Biochemist: The target is a DUF4177 domain-containing protein from Hymenobacter.

Target sequence: MLKPLILASTLAFTTVSAFAQSPVPAVAAVPVAYQHCLLVSWGDAYASATVQLEYGQKAKTPIQDAQLAQDNEAVAKLGSVVSALNYMSLRGWECISVSTITSKDGAYSSTTSSQVGYLLRRRAQ

Starting minibinder: SEAMKEAMKTELQTALASNQADLLKVRGAEWRSKNEIKHFERKLAATSSSEKRKKYKEIIAHVKAELRKLTAKRKTTQALIKIVLALLAALA

Modelled complex:
Amino acid sequence: MLKPLILASTLAFTTVSAFAQSPVPAVAAVPVAYQHCLLVSWGDAYASATVQLEYGQKAKTPIQDAQLAQDNEAVAKLGSVVSALNYMSLRGWECISVSTITSKDGAYSSTTSSQVGYLLRRRAQ
Amino acid sequence: SEAMKEAMKTELQTALASNQADLLKVRGAEWRSKNEIKHFERKLAATSSSEKRKKYKEIIAHVKAELRKLTAKRKTTQALIKIVLALLAALA
């Protein structure tokens, strides 16, 4: 007779008492949330590259991030991939992959140019 | 009012993101145009055909004209970004 009372009653006691057993508190691992952005570069040399951040401002619903917008202006002045990576690293960003995007140069030739994307992540704040 | 201040900040942040997106597009296009010019300058230097030299010079002139338009747009976009950032700082 597991559930007599509550029944206030026993019948429902069952359910309440057996149902009311204390759940062990679940200590669930909280997934680590990451914020991402891309450091995009163009140019023939890393020391004289044009650099900018892509942080979602081109998205269909643009991501607004006032700090990343300011960081974008700061890295754009540096003119160097390494300087930009160091700037972002001091702000908690780590580079986790590098990729290239290739586009046709223009209407008159079949040549292509590449831009390099450095995928950065940081723990979400 | 605080509500007006927040509405202005939202508008300025939207403008900032839009102009930074335009800047990405324009600087990519500038880079590609510079590379197309270099390509045809190499072809021009490699040929003695007067017909091909005339063609390559015409292409180079056209792409240089397009590059000047892109550079002007980049500079305008950069100037707008500076203005928006200054206005956001004034609202902080």
């Amino acid at each position: 007779m597991l559930k007599p009372l509550i029944l206030a009653s026993t019948l429902a006691f069952t359910t309440v008492s057996a149902f009311a057993q204390s759940p062990v508190p679940a200590v669930a691992a909280v997934p680590v949330a990451y914020q991402h952005c891309l450091l995009v570069s163009w140019g023939d040399a890393y020391a004289s590259a044009t650099v900018q951040l892509e942080y979602g401002q081109k998205a269909k619903t643009p991501i607004q991030d006032a700090q990343l917008a300011q960081d974008n202006e700061a890295v754009a002045k540096l003119g160097s991939v390494v300087s930009a990576l160091n700037y972002m690293s001091l702000r908690g960003w780590e580079c986790i992959s590098v990729s290239t995007i290739t586009s046709k140069d223009g209407a008159y030739s079949s040549t292509t140019s590449s831009q390099v994307g450095y995928l950065l992540r940081r723990r979400a704040q | 009012s605080e509500a007006m201040k927040e509405a202005m900040k939202t508008e300025l942040q939207t403008a900032l993101a839009s102009n930074q997106a335009d800047l990405l597009k324009v600087r990519g296009a500038e880079w590609r145009s510079k590379n197309e010019i270099k390509h045809f300058e190499r072809k021009l230097a490699a040929t003695s055909s007067s017909e091909k030299r005339k063609k390559y010079k015409e292409i180079i002139a056209h792409v240089k004209a397009e590059l000047r338009k892109l550079t002007a747009k980049r500079k305008t976009t950069q100037a707008l970004i500076k203005i928006v950032l200054a206005l956001l700082a004034a609202l902080a």

Structural biologist: All structures and binding effects here come from computation, not measurement.

Biochemist: What if the binder has methionine in place of Leu24, threonine in place of Arg32 and aspartate in place of Glu36?

Structural biologist: Leu24 lies against target Trp42 and Gln52, Arg32 against Ser103 and Asp105, and Glu36 hydrogen-bonds to the target's Tyr108 and Ser109 backbone. The variant is predicted to bind far worse than the starting design, our reference. No reliable pose emerges to explain why.

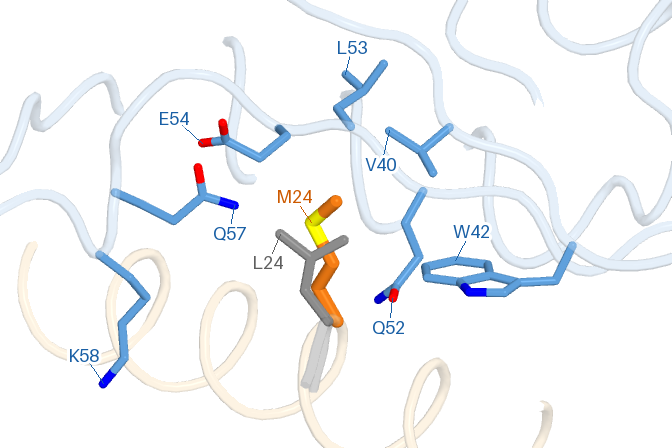
Methionine in place of Leu24 near target Trp42 and Gln52, with the old side chain gray, the new orange and target residues blue. Only one of the repeated predictions is pictured each time, with dashes for its possible hydrogen bonds; the discussion ignores those that don't recur across predictions.

Biochemist: And tryptophan in place of Gln20?

Structural biologist: Gln20 hydrogen-bonds to target Tyr55, Glu73 and the Ala69 backbone. The substitution is expected to hurt badly. The pose is uncertain, but a bulky ring probably cannot reproduce those bonds.

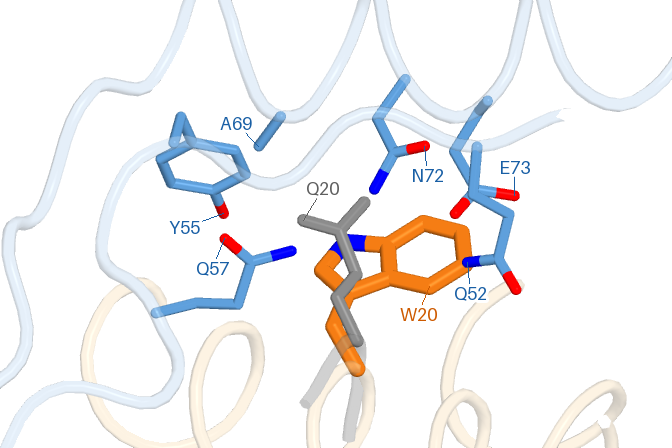
Tryptophan in place of Gln20, overlaid on the reference pose near target Tyr55 and Glu73.

Biochemist: Glutamine in place of Leu16, alanine in place of Gly28 and tyrosine in place of Lys38?

Structural biologist: The originals respectively touch target Ala69, graze Trp42 and form a salt bridge with Asp44. This set is predicted to be very damaging, with no dependable pose to assign blame.

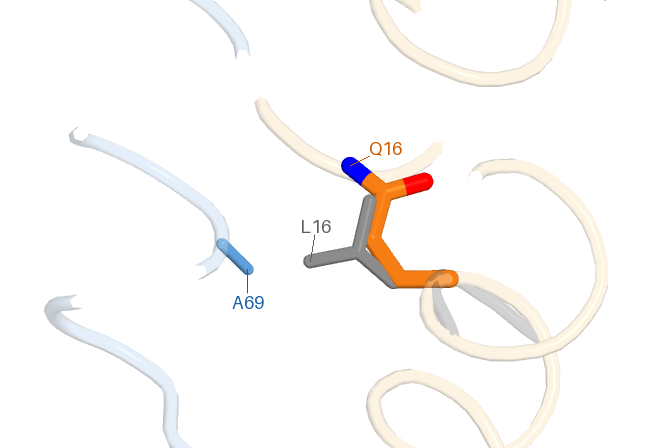
Glutamine in place of Leu16, overlaid on the reference pose beside target Ala69.

Biochemist: What about isoleucine in place of Thr14, serine in place of Ala17 and phenylalanine in place of Trp31?

Structural biologist: Thr14 hydrogen-bonds to target Gln64, Ala17 touches target Gln57, and Trp31 covers target Trp42 through Asp44 while bonding to the Ser114 backbone. This variant is predicted to bind better and becomes the reference. Ser17 takes over the Gln64 bond, Ile14 makes little contact, and Phe31 rests on target Trp42 and Ser113. The smaller ring may fit better, though credit cannot be divided.

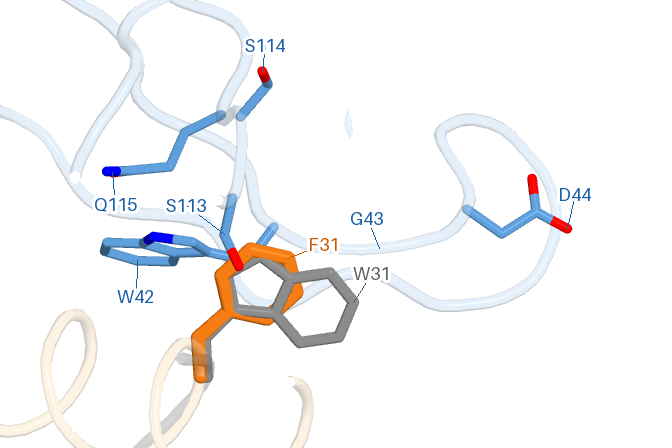
Phenylalanine in place of Trp31, near target Trp42 and Ser113.

Biochemist: Tyrosine in place of Gln20?

Structural biologist: Replacing the partner of target Tyr55 and Glu73 is predicted to impair binding severely. No trustworthy pose results; this polar site seems unsuited to aromatics.

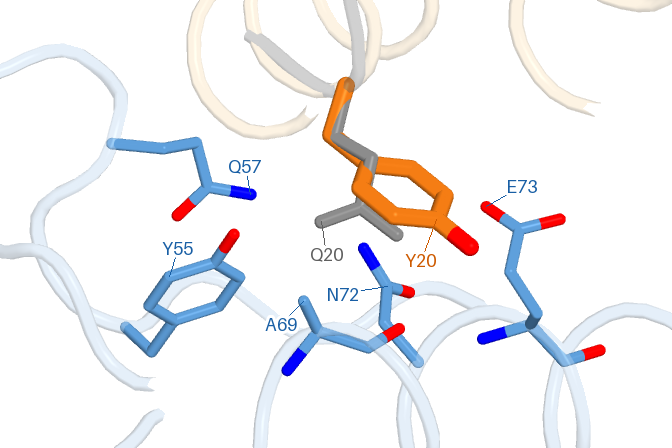
Tyrosine in place of Gln20, overlaid on the reference pose near target Tyr55 and Glu73.

Biochemist: Asparagine in place of Arg27, lysine in place of Ser50 and phenylalanine in place of Leu85?

Structural biologist: Arg27 meets target Trp42, Thr50 and Gln52, Leu85 meets target Glu73, and Ser50 has no lasting contact. The combination is predicted to be very harmful. Asn27 hydrogen-bonds to Gln52, Phe85 adds target Ala69 and Gln70, and binder Ser17 loses its bond. That hardly explains so large a drop.

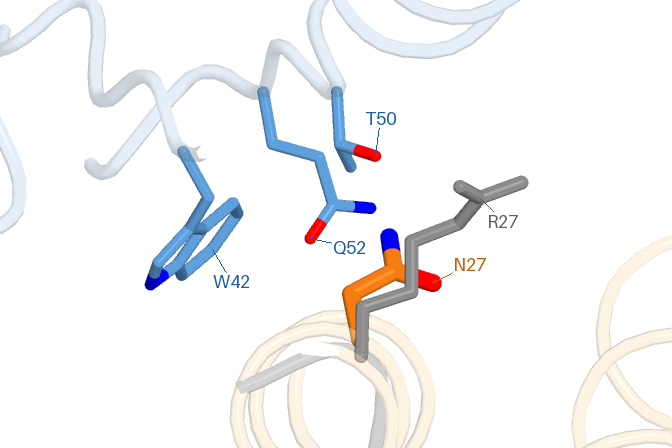
Asparagine in place of Arg27, near target Trp42, Thr50 and Gln52.

Biochemist: And asparagine in place of Arg27 alone?

Structural biologist: At that same patch, it is predicted to improve binding, and joins the reference. Asn27 keeps target Trp42 and Thr50, and both it and the binder's Leu24 backbone hydrogen-bond to target Gln52. A short amide apparently suits this strand surface, so the previous loss likely involved its companion substitutions.

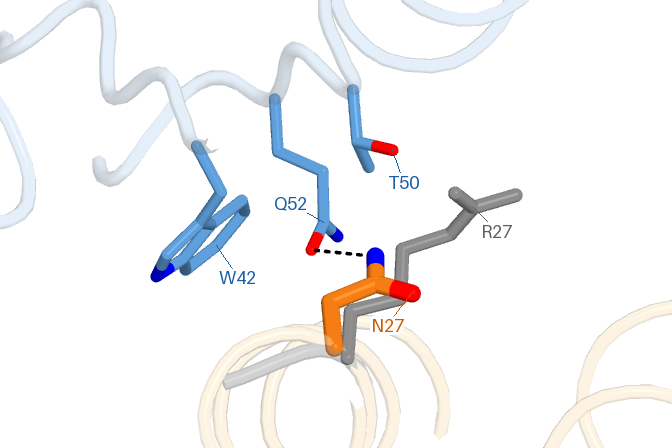
Asparagine in place of Arg27, beside target Trp42, Thr50 and Gln52.

Biochemist: Histidine in place of Ile14, tryptophan in place of Leu16 and serine in place of Asn27?

Structural biologist: The originals respectively graze target Gln64, touch Ala69 and bond to Gln52. The variant is predicted to bind worse, although the newcomers hydrogen-bond to target Gln64, Glu73 and Gln52. Lost packing may matter, including against target Thr50 and Ala66.

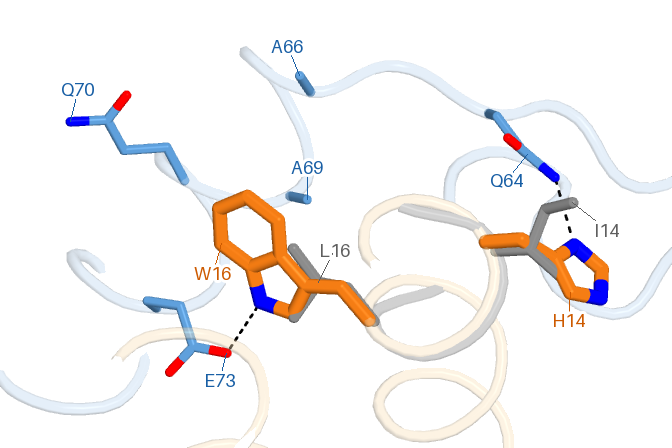
Tryptophan in place of Leu16 and histidine in place of Ile14, near target Gln64 and Glu73.

Biochemist: Glycine in place of Ala21?

Structural biologist: Ala21 sits against target Gln57 and Lys58. Glycine is predicted to be tolerated, but isn't kept. Packing there thins, perhaps offset by new hydrogen bonds, including binder Ser18 to Lys58.

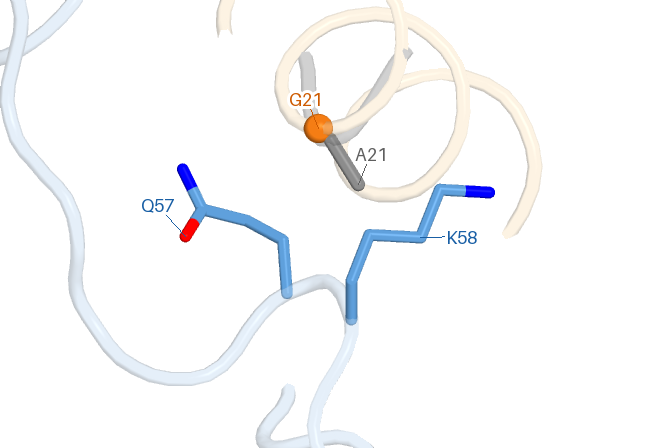
Glycine in place of Ala21, near target Gln57 and Lys58.

Biochemist: Leucine in place of Asp22, histidine in place of Asn27 and arginine in place of Glu58?

Structural biologist: Only Asn27 steadily touches the target, around Gln52. Together they are expected to hurt. His27 still packs there but lacks the hydrogen bond, a plausible contributor.

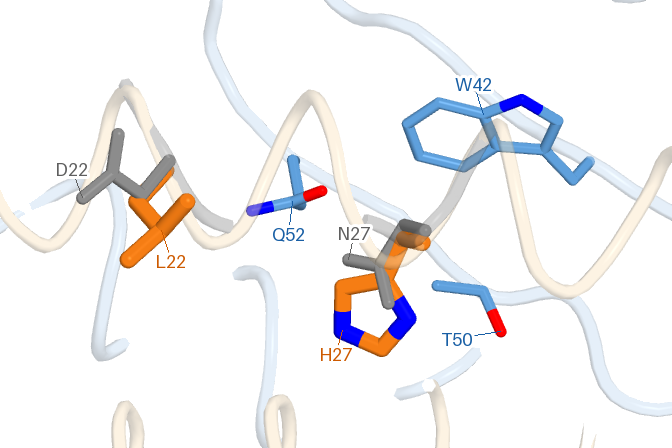
Histidine in place of Asn27 and leucine in place of Asp22, with target Trp42, Thr50 and Gln52.

Biochemist: Lysine in place of Glu6?

Structural biologist: Glu6 has no stable target contact, and the charge reversal is predicted to be harmless, probably because lysine has none either. The reference stays.

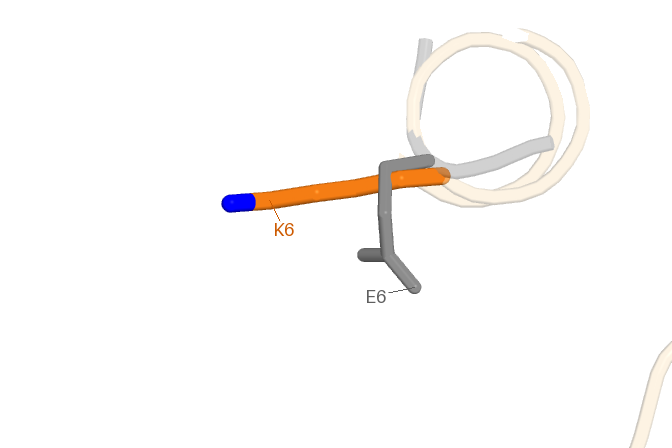
Lysine in place of Glu6, with no target residue nearby.

Biochemist: How about phenylalanine in place of Glu36?

Structural biologist: Glu36 lies along the target's loop from Asp105 to Tyr108, bonding to the Tyr108 backbone. Phenylalanine is predicted to impair binding. It touches both residues but cannot make that bond, and binder Phe40 and Ile59 lose loop contacts. Glutamate may hold the loop in position.

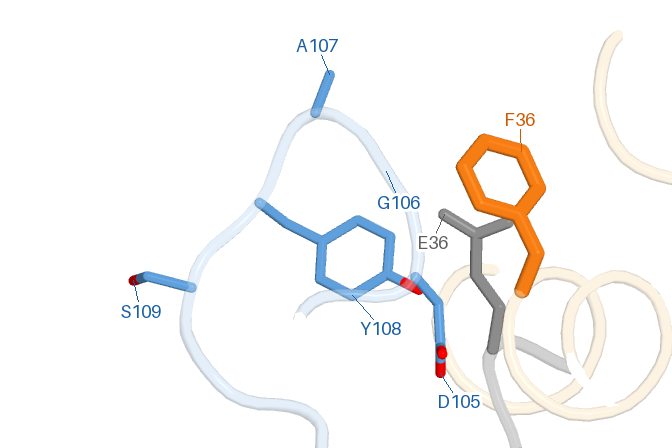
Phenylalanine in place of Glu36, near target Asp105 and Tyr108.

Biochemist: Isoleucine in place of Leu23, glutamine in place of Asn27 and phenylalanine in place of Ile81?

Structural biologist: Leu23 and Asn27 meet target Gln52, and Ile81 meets target Glu73. This variant is predicted to bind far worse. Without a credible pose, the cause remains open.

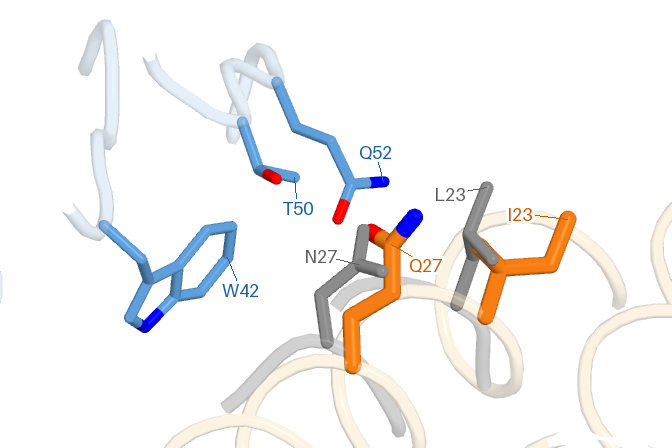
Glutamine in place of Asn27 and isoleucine in place of Leu23, overlaid on the reference pose near target Gln52.

Biochemist: Serine in place of Gln20, aspartate in place of Glu36 and isoleucine in place of Phe40?

Structural biologist: Gln20 bonds to target Tyr55 and Glu73, while the others contact target Tyr108. The set is predicted to be highly damaging. Its pose is unresolved, but shorter side chains might miss their hydrogen-bond partners.

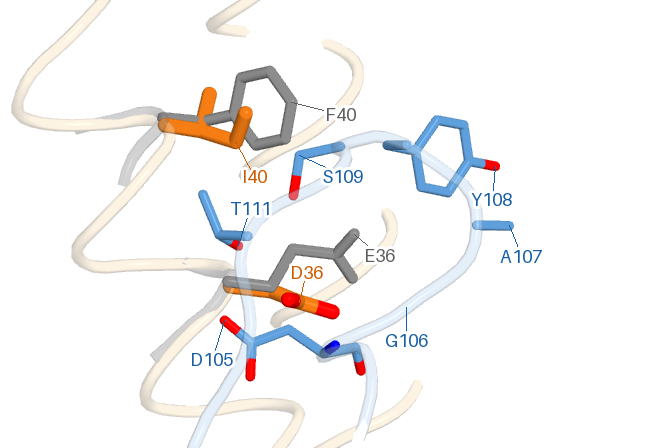
Aspartate in place of Glu36 and isoleucine in place of Phe40, overlaid on the reference pose near target Tyr108.

Biochemist: Asparagine in place of both Arg32 and His39, with methionine in place of Phe40?

Structural biologist: The originals line the target from Ser103 to Thr111. These substitutions are predicted to be tolerated, and the reference stands. Asn32 hydrogen-bonds to target Ser103 and the Lys104 backbone, Asn39 to target Asp105 and Thr111, and Met40 retains target Tyr108. The new bonds may merely repay the cost of displacing water.

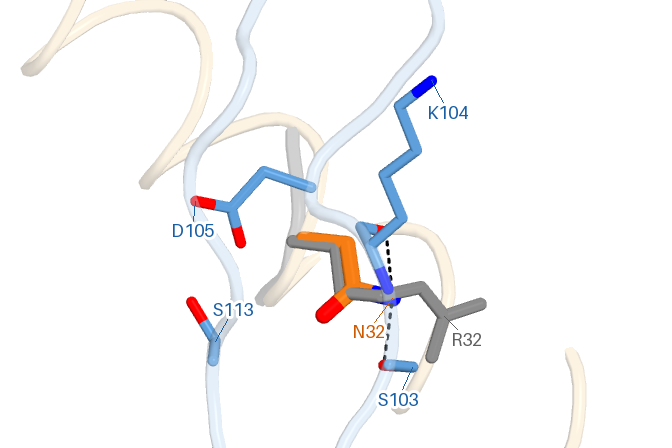
Asparagine in place of Arg32, near target Ser103, Lys104 and Asp105.

Biochemist: Glycine in place of Gln13, aspartate in place of Ile14 and tyrosine in place of Arg32?

Structural biologist: The originals respectively touch target Ala66, brush Gln64, and meet Ser103 and Asp105. The trio is expected to hurt greatly and gives no reliable pose. Glycine and aspartate might weaken the binder's helix.

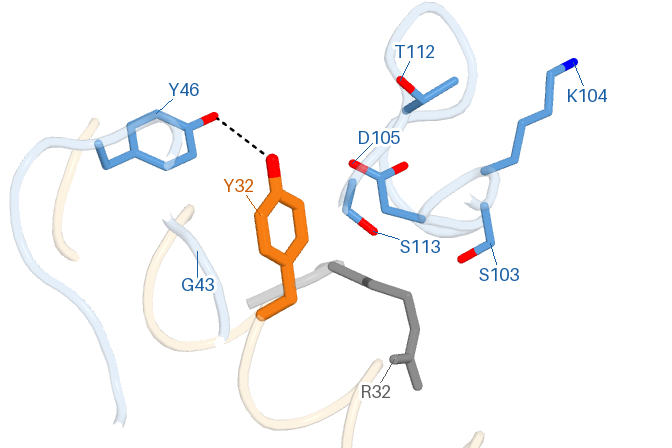
Tyrosine in place of Arg32, near target Ser103 and Asp105.

Biochemist: Lysine in place of Glu6, threonine in place of Ile14 and phenylalanine in place of Leu85?

Structural biologist: Glu6 has no steady partner, Ile14 brushes target Gln64, and Leu85 touches target Glu73. The variant is predicted to bind about equally and isn't kept. Thr14 reclaims the Gln64 bond from binder Ser17, seemingly an even trade, and Phe85 adds target Ala69 and Gln70.

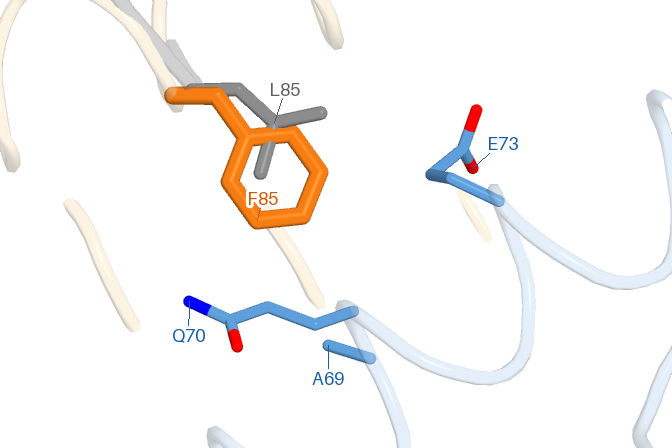
Phenylalanine in place of Leu85, near target Ala69, Gln70 and Glu73.

Biochemist: Isoleucine in place of Leu23 alone?

Structural biologist: Leu23 rests on target Gln52. The substitution is predicted to be harmless, presumably because isoleucine preserves that contact. The reference is unchanged.

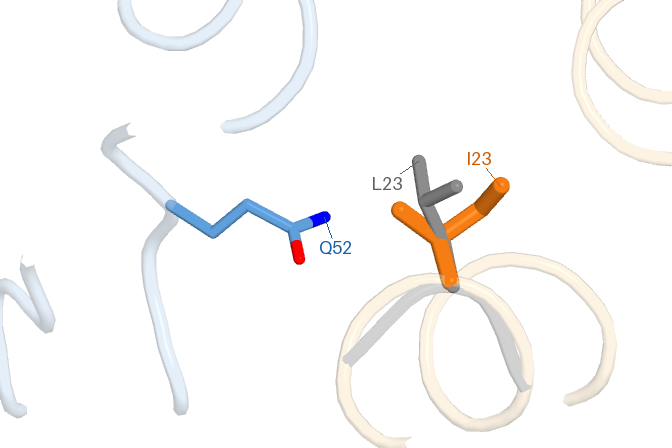
Isoleucine in place of Leu23, beside target Gln52.

Biochemist: Glutamate in place of Leu23, leucine in place of Lys25 and threonine in place of Glu36?

Structural biologist: The originals contact target Gln52, Lys58 and the Tyr108 loop, respectively. The combination is predicted to be severely harmful. No firm pose emerges, though losing Glu36's hold on the loop could contribute.

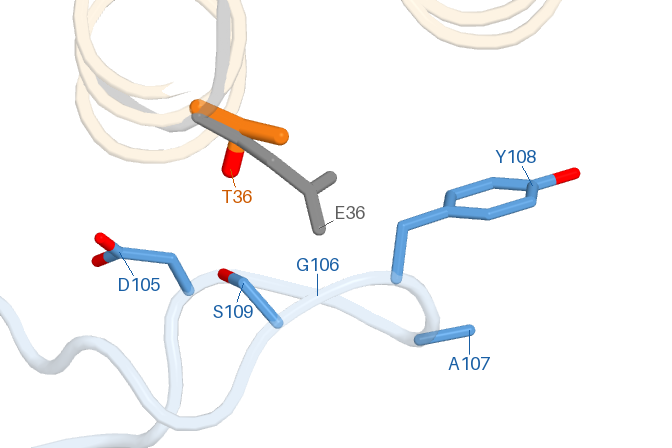
Threonine in place of Glu36, overlaid on the reference pose near target Asp105 and Tyr108.

Biochemist: Which design comes out best overall?

Structural biologist: The one with isoleucine in place of Thr14, serine in place of Ala17, asparagine in place of Arg27 and phenylalanine in place of Trp31. It is predicted to bind better than the start, with a confidently modelled interface.

Its sequence: SEAMKEAMKTELQIALSSNQADLLKVNGAEFRSKNEIKHFERKLAATSSSEKRKKYKEIIAHVKAELRKLTAKRKTTQALIKIVLALLAALA

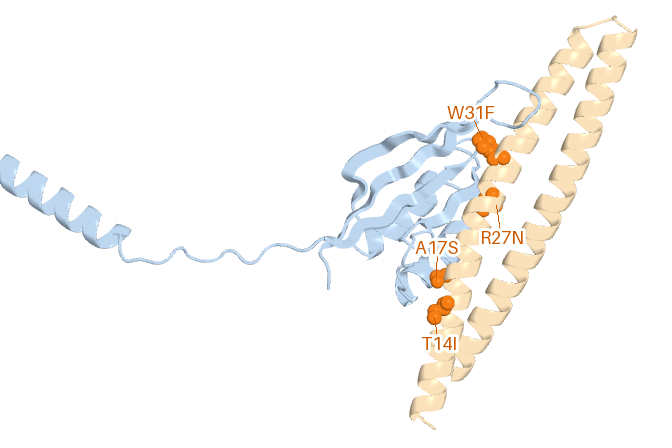
The final complex, target pale blue and binder pale orange, with side chains differing from the start as orange spheres.

Biochemist: So what does this target want from a binder?

Structural biologist: The predictions favor well-placed polar groups along the binder's first helix: glutamine at 20 for target Tyr55 and Glu73, asparagine at 27 for target Gln52, and glutamate at 36 for the target's Tyr108 backbone. Between them, binder Leu24 and Phe31 supply hydrophobic packing, although Phe31 was favored only alongside Ile14 and Ser17. Binder Phe40, Ile59, His62 and Val63 surround target Tyr108.

They allow some latitude at binder positions 6, 21 and 23, but argue against aromatics at 20 or 36. Extra hydrogen bonds alone don't guarantee better predicted binding, and a helpful substitution can hide within a harmful combination.